# Fitting a nanobody to a PepSY domain-containing protein

The site on this target, a PepSY domain-containing protein from Paracoccaceae, mixes greasy side chains with polar groups and exposed backbone. A binder has to cover the nonpolar patches while giving any polar group it buries a partner to replace water.

Target sequence: MTRLLTSLTTFLTIITASAVHAEPNCGPRAAVIAHLADNFGESRQSIGMGQEGRVVEVFASPETGTWTITVTLPNGTTCLVAAGSAFELLAEAPTPGGTES

Starting nanobody: EVQLQESGGGLVQAGGSLRLSCAASGSTNSINKMGWYRQAPGKQREVVAVINVFGNANYVDSVKGRFTISRDNAKNTVYLQMNSLKPEDTAVYYCNVRFRLADRPDEWGKGTLVTVSS

Structure prediction before any mutation:
Amino acid sequence: MTRLLTSLTTFLTIITASAVHAEPNCGPRAAVIAHLADNFGESRQSIGMGQEGRVVEVFASPETGTWTITVTLPNGTTCLVAAGSAFELLAEAPTPGGTES
Amino acid sequence: EVQLQESGGGLVQAGGSLRLSCAASGSTNSINKMGWYRQAPGKQREVVAVINVFGNANYVDSVKGRFTISRDNAKNTVYLQMNSLKPEDTAVYYCNVRFRLADRPDEWGKGTLVTVSS
Repeated sequence: MTRLLTSLTTFLTIITASAVHAEPNCGPRAAVIAHLADNFGESRQSIGMGQEGRVVEVFASPETGTWTITVTLPNGTTCLVAAGSAFELLAEAPTPGGTES
Repeated sequence: EVQLQESGGGLVQAGGSLRLSCAASGSTNSINKMGWYRQAPGKQREVVAVINVFGNANYVDSVKGRFTISRDNAKNTVYLQMNSLKPEDTAVYYCNVRFRLADRPDEWGKGTLVTVSS
């Protein structure tokens, strides 16, 4: 029974810590691209247009397999959204929606 | 591995200033963000300031205008300039690094005590 009261307190602590850690990880586009190239050997592999004029790009290193996903805002600010390892560029056909006609 | 060395803590009168330093060594290319957290006796650890590799800094509201975080990427060192110190700023200050891969745990310094007397 006492553990349920402790859980409520822990929830408030998590909310406070998340606010600052959730701040976007952004910089000028040229600086971001240079950082990815210089520190990780990553170069652009794909590009797509997102909502509201945002540009989504995937950077990766063929030598290490590391990768980074960025979003560039209309003002040229580029934000790091995700990163990882084991990058593979695929050319798969779309999966049908289950309709056979 | 990354190792953190903190310095600059101490006792200061209210209204005074201190400058904290934290030097990172080891495999530092993977560091994405550096920052300062603090924990007062009987309280939860709270974020003070965080700076990314591009120089963008964020602060908790209670220190805005008084504290400045900065970073020297060549030295892998983060600084916290603390001005207009108040007794409420008394805490152990911890250096923190966050890595670019989200599943890698943050690295923490041992902490440096800052005491602000009234």

All structures and outcomes here are computed, so every change in binding is a prediction rather than a measurement. Residues are numbered sequentially along each chain, not by an antibody scheme. Each step makes substitutions in the incumbent, the best design so far, and is judged against it.

## Step 1: N29R/N32D/F54W

In CDR1, N29 grazes the target's N39 and F40, and N32 hydrogen-bonds to its N25. In CDR2, F54 lies against target residues C26, G27, A31, V32, H35 and L80. Would swapping in N29R/N32D/F54W be an upgrade for binding?

Prediction: Yes, an upgrade, and this variant becomes the incumbent.

R29 rests on the target's N39, and D32 keeps the bond to N25. W54 retains the old ring's contacts, reaches N25 and hydrogen-bonds to the backbone of A31. A larger ring with an NH donor plausibly suits this partly polar patch, but the substitutions arrive together and none can claim the gain.

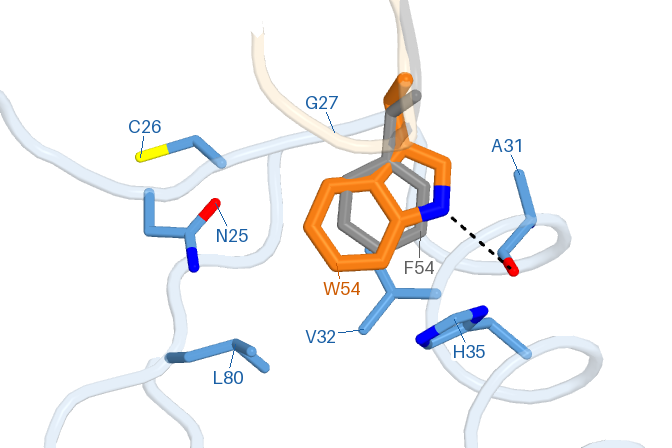
F54W among target residues N25, C26, G27, A31, V32, H35 and L80, with the old side chain gray, the new one orange and the target's residues blue. Only one of the repeated predictions is pictured each time, with dashes for its possible hydrogen bonds; the text goes by what most predictions agree on, which may be fewer bonds.

## Step 2: S30D

S30, in CDR1, only brushes the target's F40. Is S30D expected to keep, gain or lose binding?

Prediction: Likely to keep it. The incumbent stays.

Aspartate brushes F40 just as lightly, and its charge finds no partner on the target.

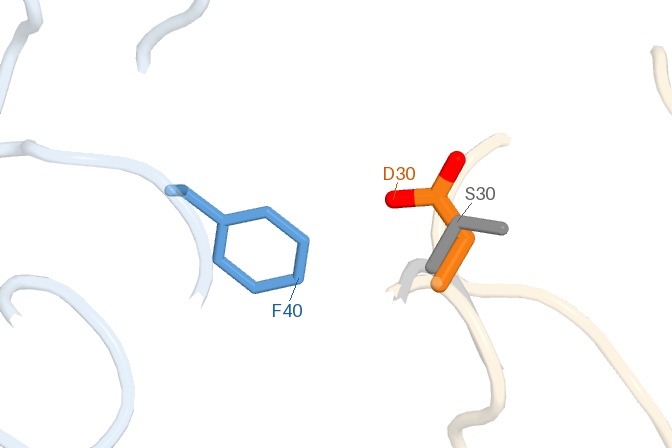
S30D beside the target's F40.

## Step 3: L101Q

L101, in CDR3, sits against the target's strand residues A83 and G84. What is the net effect of L101Q on binding?

Prediction: No net effect to speak of, so leucine stays.

Glutamine makes no lasting contact with the target, which suggests that leucine's packing contributes little.

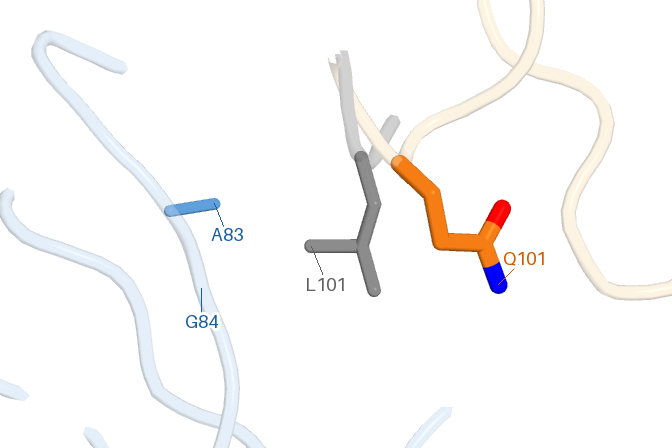
L101Q near the target's A83 and G84.

## Step 4: V50A

V50, in CDR2, presses against V20 in a target helix. In which direction does V50A push binding?

Prediction: Downward. Valine is retained.

Alanine has no steady contact with the target. Removing two methyl groups probably leaves a gap in a useful hydrophobic contact.

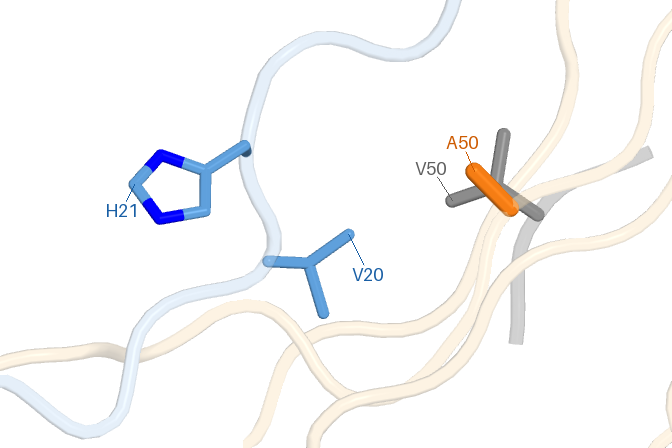
V50A near the target's V20 and H21.

## Step 5: R100H

R100, in CDR3, lies against the target's F40 and A83, forms a salt bridge with E42, and hydrogen-bonds to T68 and the backbone of W67. What is the verdict on R100H?

Prediction: Beneficial. H100 joins the incumbent.

Histidine still meets F40 and A83, and now packs against T68 as well as bonding to it. The salt bridge and the W67 bond disappear, as does the bond from the binder's W54 to the target's A31. A compact polar ring seems to fit well enough to outweigh these losses, perhaps because an exposed salt bridge gains little over contact with water.

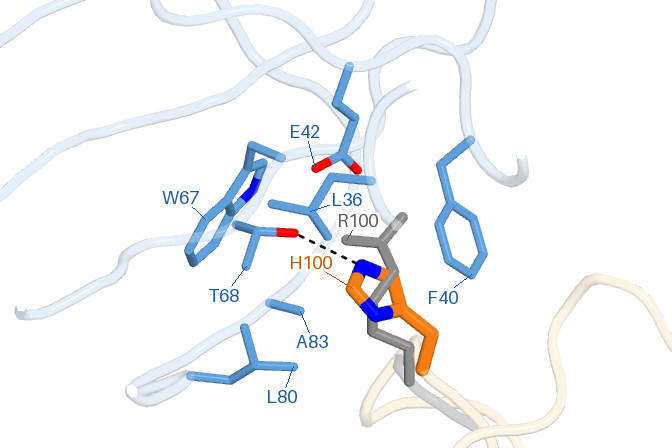
R100H with target residues including F40, E42, W67, T68 and A83.

## Step 6: L101F

The binder's L101 now rests only on the target's G84. Is it true that L101F would impair recognition?

Prediction: Not true; recognition would improve. F101 is carried forward.

Phenylalanine spans the target's F40, T66, A83 and G84, and the binder's S30 also settles against F40. The broad ring probably helps by bridging the target's helix and strands, which neither leucine nor glutamine does.

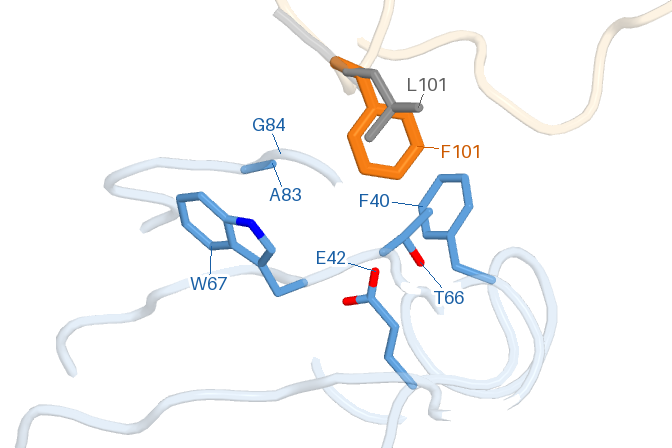
L101F with target residues including F40, T66, A83 and G84.

## Step 7: W54Y/N56S/N58K

In CDR2, W54 covers target residues N25 through P28, plus A31, V32, H35 and L80. N56 hydrogen-bonds to the backbone of the target's C26, and N58 leans on its E23. Would W54Y/N56S/N58K be an upgrade?

Prediction: No, a downgrade. The incumbent stands.

Tyrosine gives up N25, C26, P28 and L80, and serine loses the backbone bond. Lysine leans on E23 without forming a salt bridge. Reduced coverage and the missing bond are both plausible causes, and this step cannot separate them.

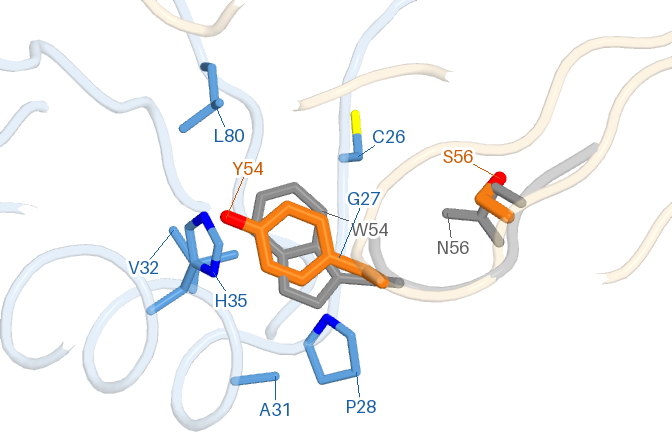
W54Y and N56S with target residues including C26, P28, A31, H35 and L80.

## Step 8: R29E/W54M/H100N

The binder's R29 skims the target's N39 and F40, W54 covers the patch around A31, and H100 engages F40, T68 and A83. Should R29E/W54M/H100N keep, gain or lose binding?

Prediction: Likely to lose a great deal. The variant is dropped.

The complex cannot be modelled with confidence, so there are no contacts to interpret. Removing the rings from two separate anchors may be too much, though the charge reversal could also contribute.

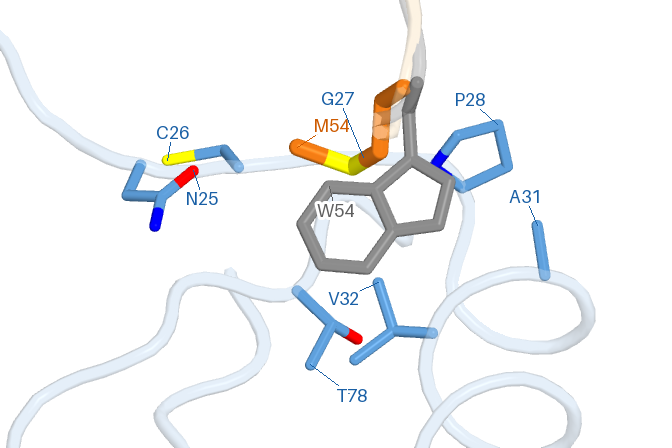
W54M, with the variant laid onto the earlier design's pose, near target residues including N25, C26, P28, A31 and V32.

## Step 9: N58Y

The binder's N58 leans on E23 in a target loop. What net effect does N58Y have?

Prediction: Essentially none. Asparagine remains.

Tyrosine keeps E23 and also reaches the target's V20. The contacts do not explain why this extra packing brings no gain.

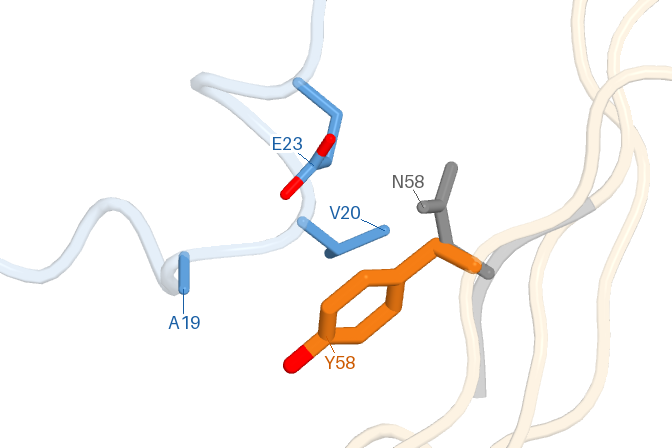
N58Y near the target's A19, V20 and E23.

## Step 10: S30G

The binder's S30 now sits against the target's F40. Which way does S30G push binding?

Prediction: Nowhere; it stays about level, and the incumbent is unchanged.

Glycine hardly meets F40, while the binder's R29 takes up contact with it. That may compensate, or the serine contact may simply matter little.

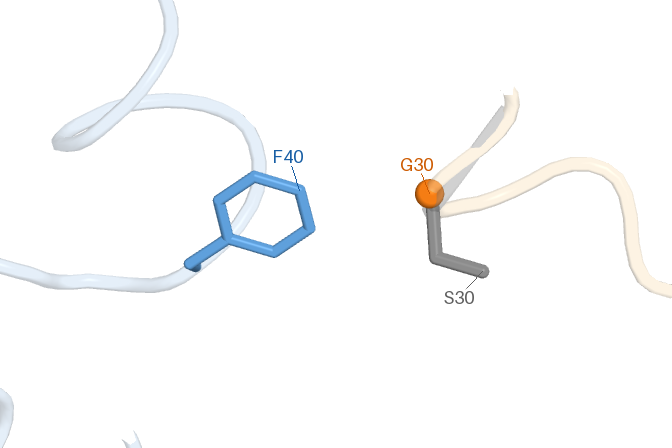
S30G beside the target's F40.

## Step 11: R29N/W54F/H100R

The binder's R29 grazes the target's N39 and F40, W54 spreads from N25 to L80, and H100 sits on F40, T68 and A83. What is the verdict on R29N/W54F/H100R, which restores their starting residues?

Prediction: Detrimental. The incumbent holds.

N29 stays peripheral, and F54 misses the target's N25 and P28. R100 recovers the E42 salt bridge and the W67 bond but stops packing against T68. The binder's S30 and F101 both lose the target's F40, and F101 also loses T66. Arginine may disturb its neighbours, in keeping with step 5, but blame cannot be assigned to one substitution.

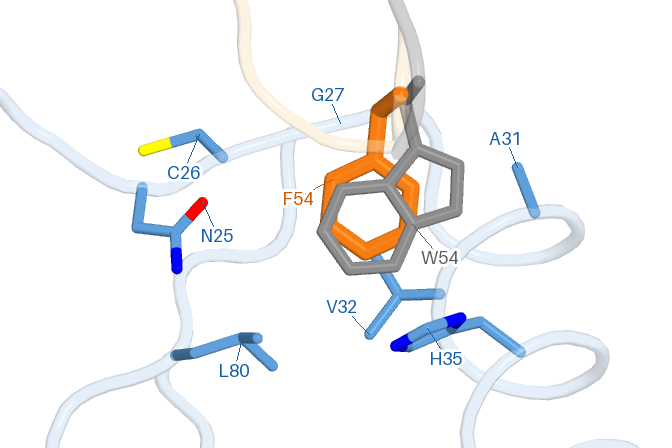
W54F among target residues N25, C26, G27, A31, V32, H35 and L80.

## Step 12: R29N/S30R/H100R

The binder's R29, S30 and H100 surround the target's F40, with R29 barely reaching it and H100 also bonding to T68. Is it true that R29N/S30R/H100R would impair recognition?

Prediction: True, and severely. None of these substitutions is kept.

N29 gains backbone hydrogen bonding with the target's N39, and W54 regains its bond to A31. Both arginines lie against F40, and R100 keeps A83 and the T68 bond but has no salt bridge. Two long cations may crowd and repel each other here, although the contacts alone do not account for so large a loss.

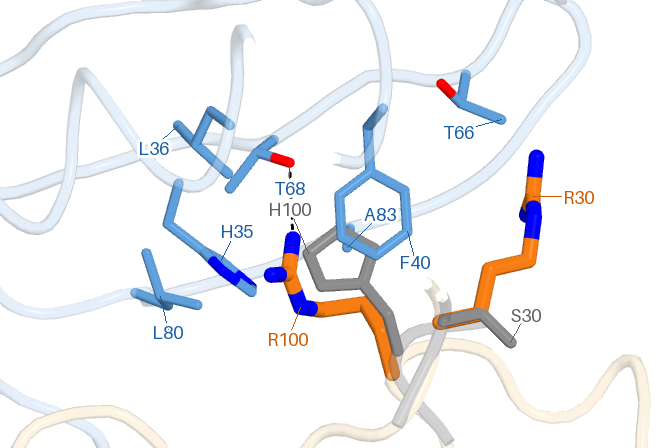
H100R and S30R, with the old binder laid onto the new pose, near target residues including F40, T68 and A83.

## Step 13: R29K

The binder's R29 makes only glancing contact with the target's N39 and F40. Would R29K be an upgrade?

Prediction: No, more of a wash. Arginine stays.

Lysine skims the same residues and the target's D38. At this edge of the interface, the two cations appear interchangeable.

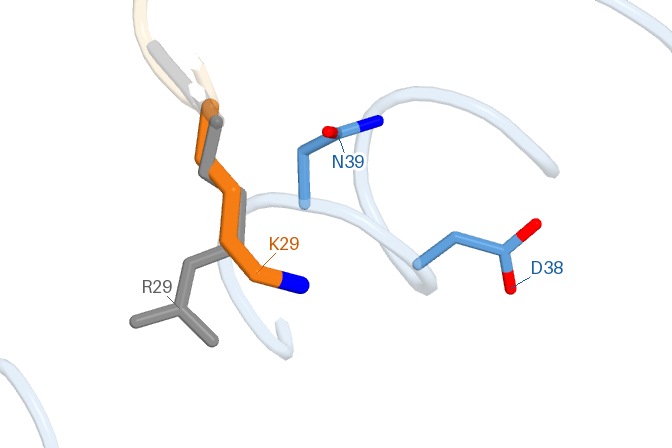
R29K near the target's D38 and N39.

## Step 14: F101V

The binder's F101 spans the target's F40, T66, A83 and G84. Is F101V expected to keep, gain or lose binding?

Prediction: Likely to lose binding, so phenylalanine is retained.

Valine reaches only G84, and the binder's S30 slips off the target's F40. As with leucine, hydrophobicity without the ring's reach seems insufficient.

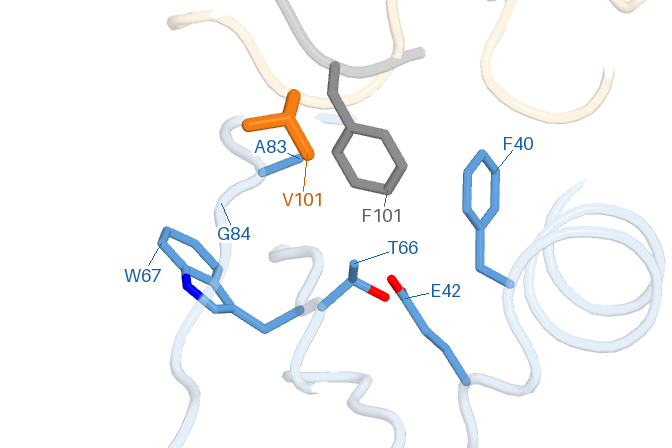
F101V with target residues including F40, T66, A83 and G84.

## Step 15: Y59H

Y59, in CDR2, scarcely reaches the target's V20. What is the net effect of Y59H?

Prediction: No appreciable change. The incumbent keeps tyrosine.

Histidine is just as marginal, so this position probably has little part in recognition.

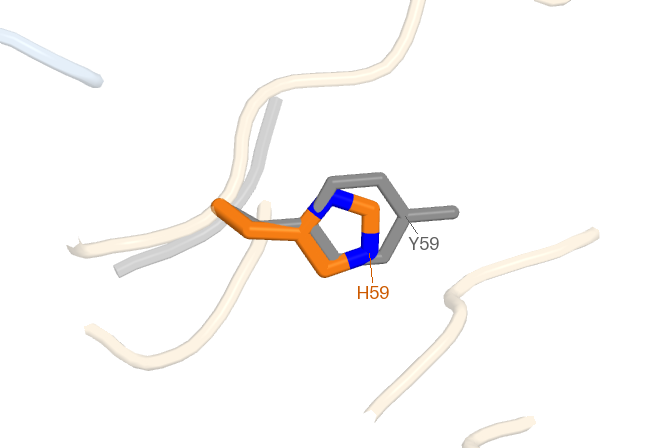
Y59H, with no target residue close enough to be drawn.

## Step 16: H100I

The binder's H100 nestles against the target's F40, T68 and A83 and hydrogen-bonds to T68. In which direction does H100I push binding?

Prediction: Sharply downward. Histidine stays.

Isoleucine keeps F40 and A83 and adds the target's L80, but loses both the packing and the bond with T68, whose hydroxyl may be left without a partner. Since arginine bonds to T68 and still trails histidine, the site seems to want close fit and polarity together.

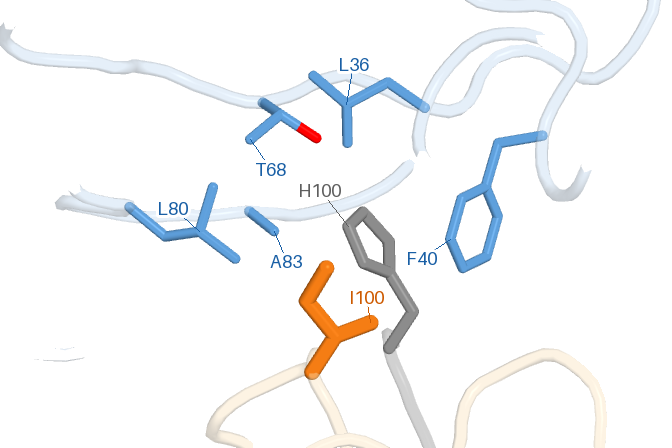
H100I among target residues L36, F40, T68, L80 and A83.

## Step 17: K33N/N56W/F101T

K33, in CDR1, lies along the target's N25 and hydrogen-bonds to the backbone of E23. The binder's N56 bonds to the backbone of C26, and F101 bridges F40 and the strands. What is the verdict on K33N/N56W/F101T?

Prediction: Highly detrimental. The incumbent stands.

The nanobody shifts on the target. N33 hardly meets N25, W56 rests on C26 without the bond, and T101 keeps T66, A83 and G84 but misses F40. The binder's D32 and W54 lose N25, and S30 loses F40. New hydrogen bonds join binder residues D32, H100 and A102 to the target's H35, E42 and A83, respectively. They apparently cannot make up for weakening several anchors at once.

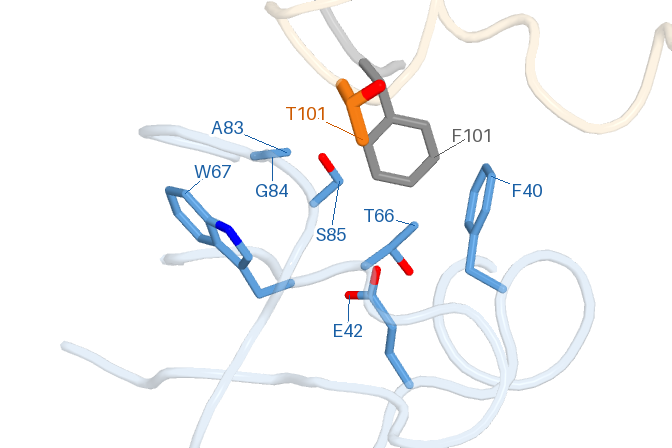
F101T with target residues including F40, T66, A83 and G84.

## The resulting design

The best design overall is the incumbent from step 6, carrying N29R/N32D/F54W/R100H/L101F. Its interface is modelled with confidence, and it is predicted to bind far better than the starting nanobody.

Final sequence: EVQLQESGGGLVQAGGSLRLSCAASGSTRSIDKMGWYRQAPGKQREVVAVINVWGNANYVDSVKGRFTISRDNAKNTVYLQMNSLKPEDTAVYYCNVRFHFADRPDEWGKGTLVTVSS

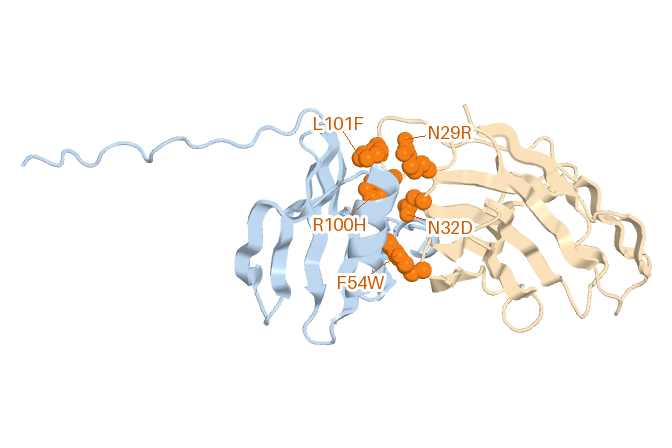
The whole final complex, with the target pale blue, the binder pale orange and side chains that differ from the start as orange spheres.

## What this target wants

The clearest predicted preferences are in CDR3. Binder position 100 favors histidine, a compact ring that packs among the target's F40, T68 and A83 while hydrogen-bonding to T68. Position 101 favors phenylalanine, broad enough to reach from the target's F40 to T66, A83 and G84.

In CDR2, the predictions favor valine over alanine at position 50, against the target's V20. Tryptophan at 54 gives the widest modelled coverage of the patch around the target's A31, though it is never tested alone. The favored design also keeps polar binder residues D32, K33, N52 and N56 bonded to the target's N25 and the backbone of E23 and C26, with their individual contributions unresolved. Binder positions 29, 30, 58 and 59 tolerate the single substitutions tried, without predicted gain.

The predictions argue against arginine or isoleucine at binder position 100, smaller aliphatic side chains at 101, and combinations that strip away ring packing or backbone hydrogen bonds. They favor close fit with polar groups satisfied, even at the cost of a salt bridge.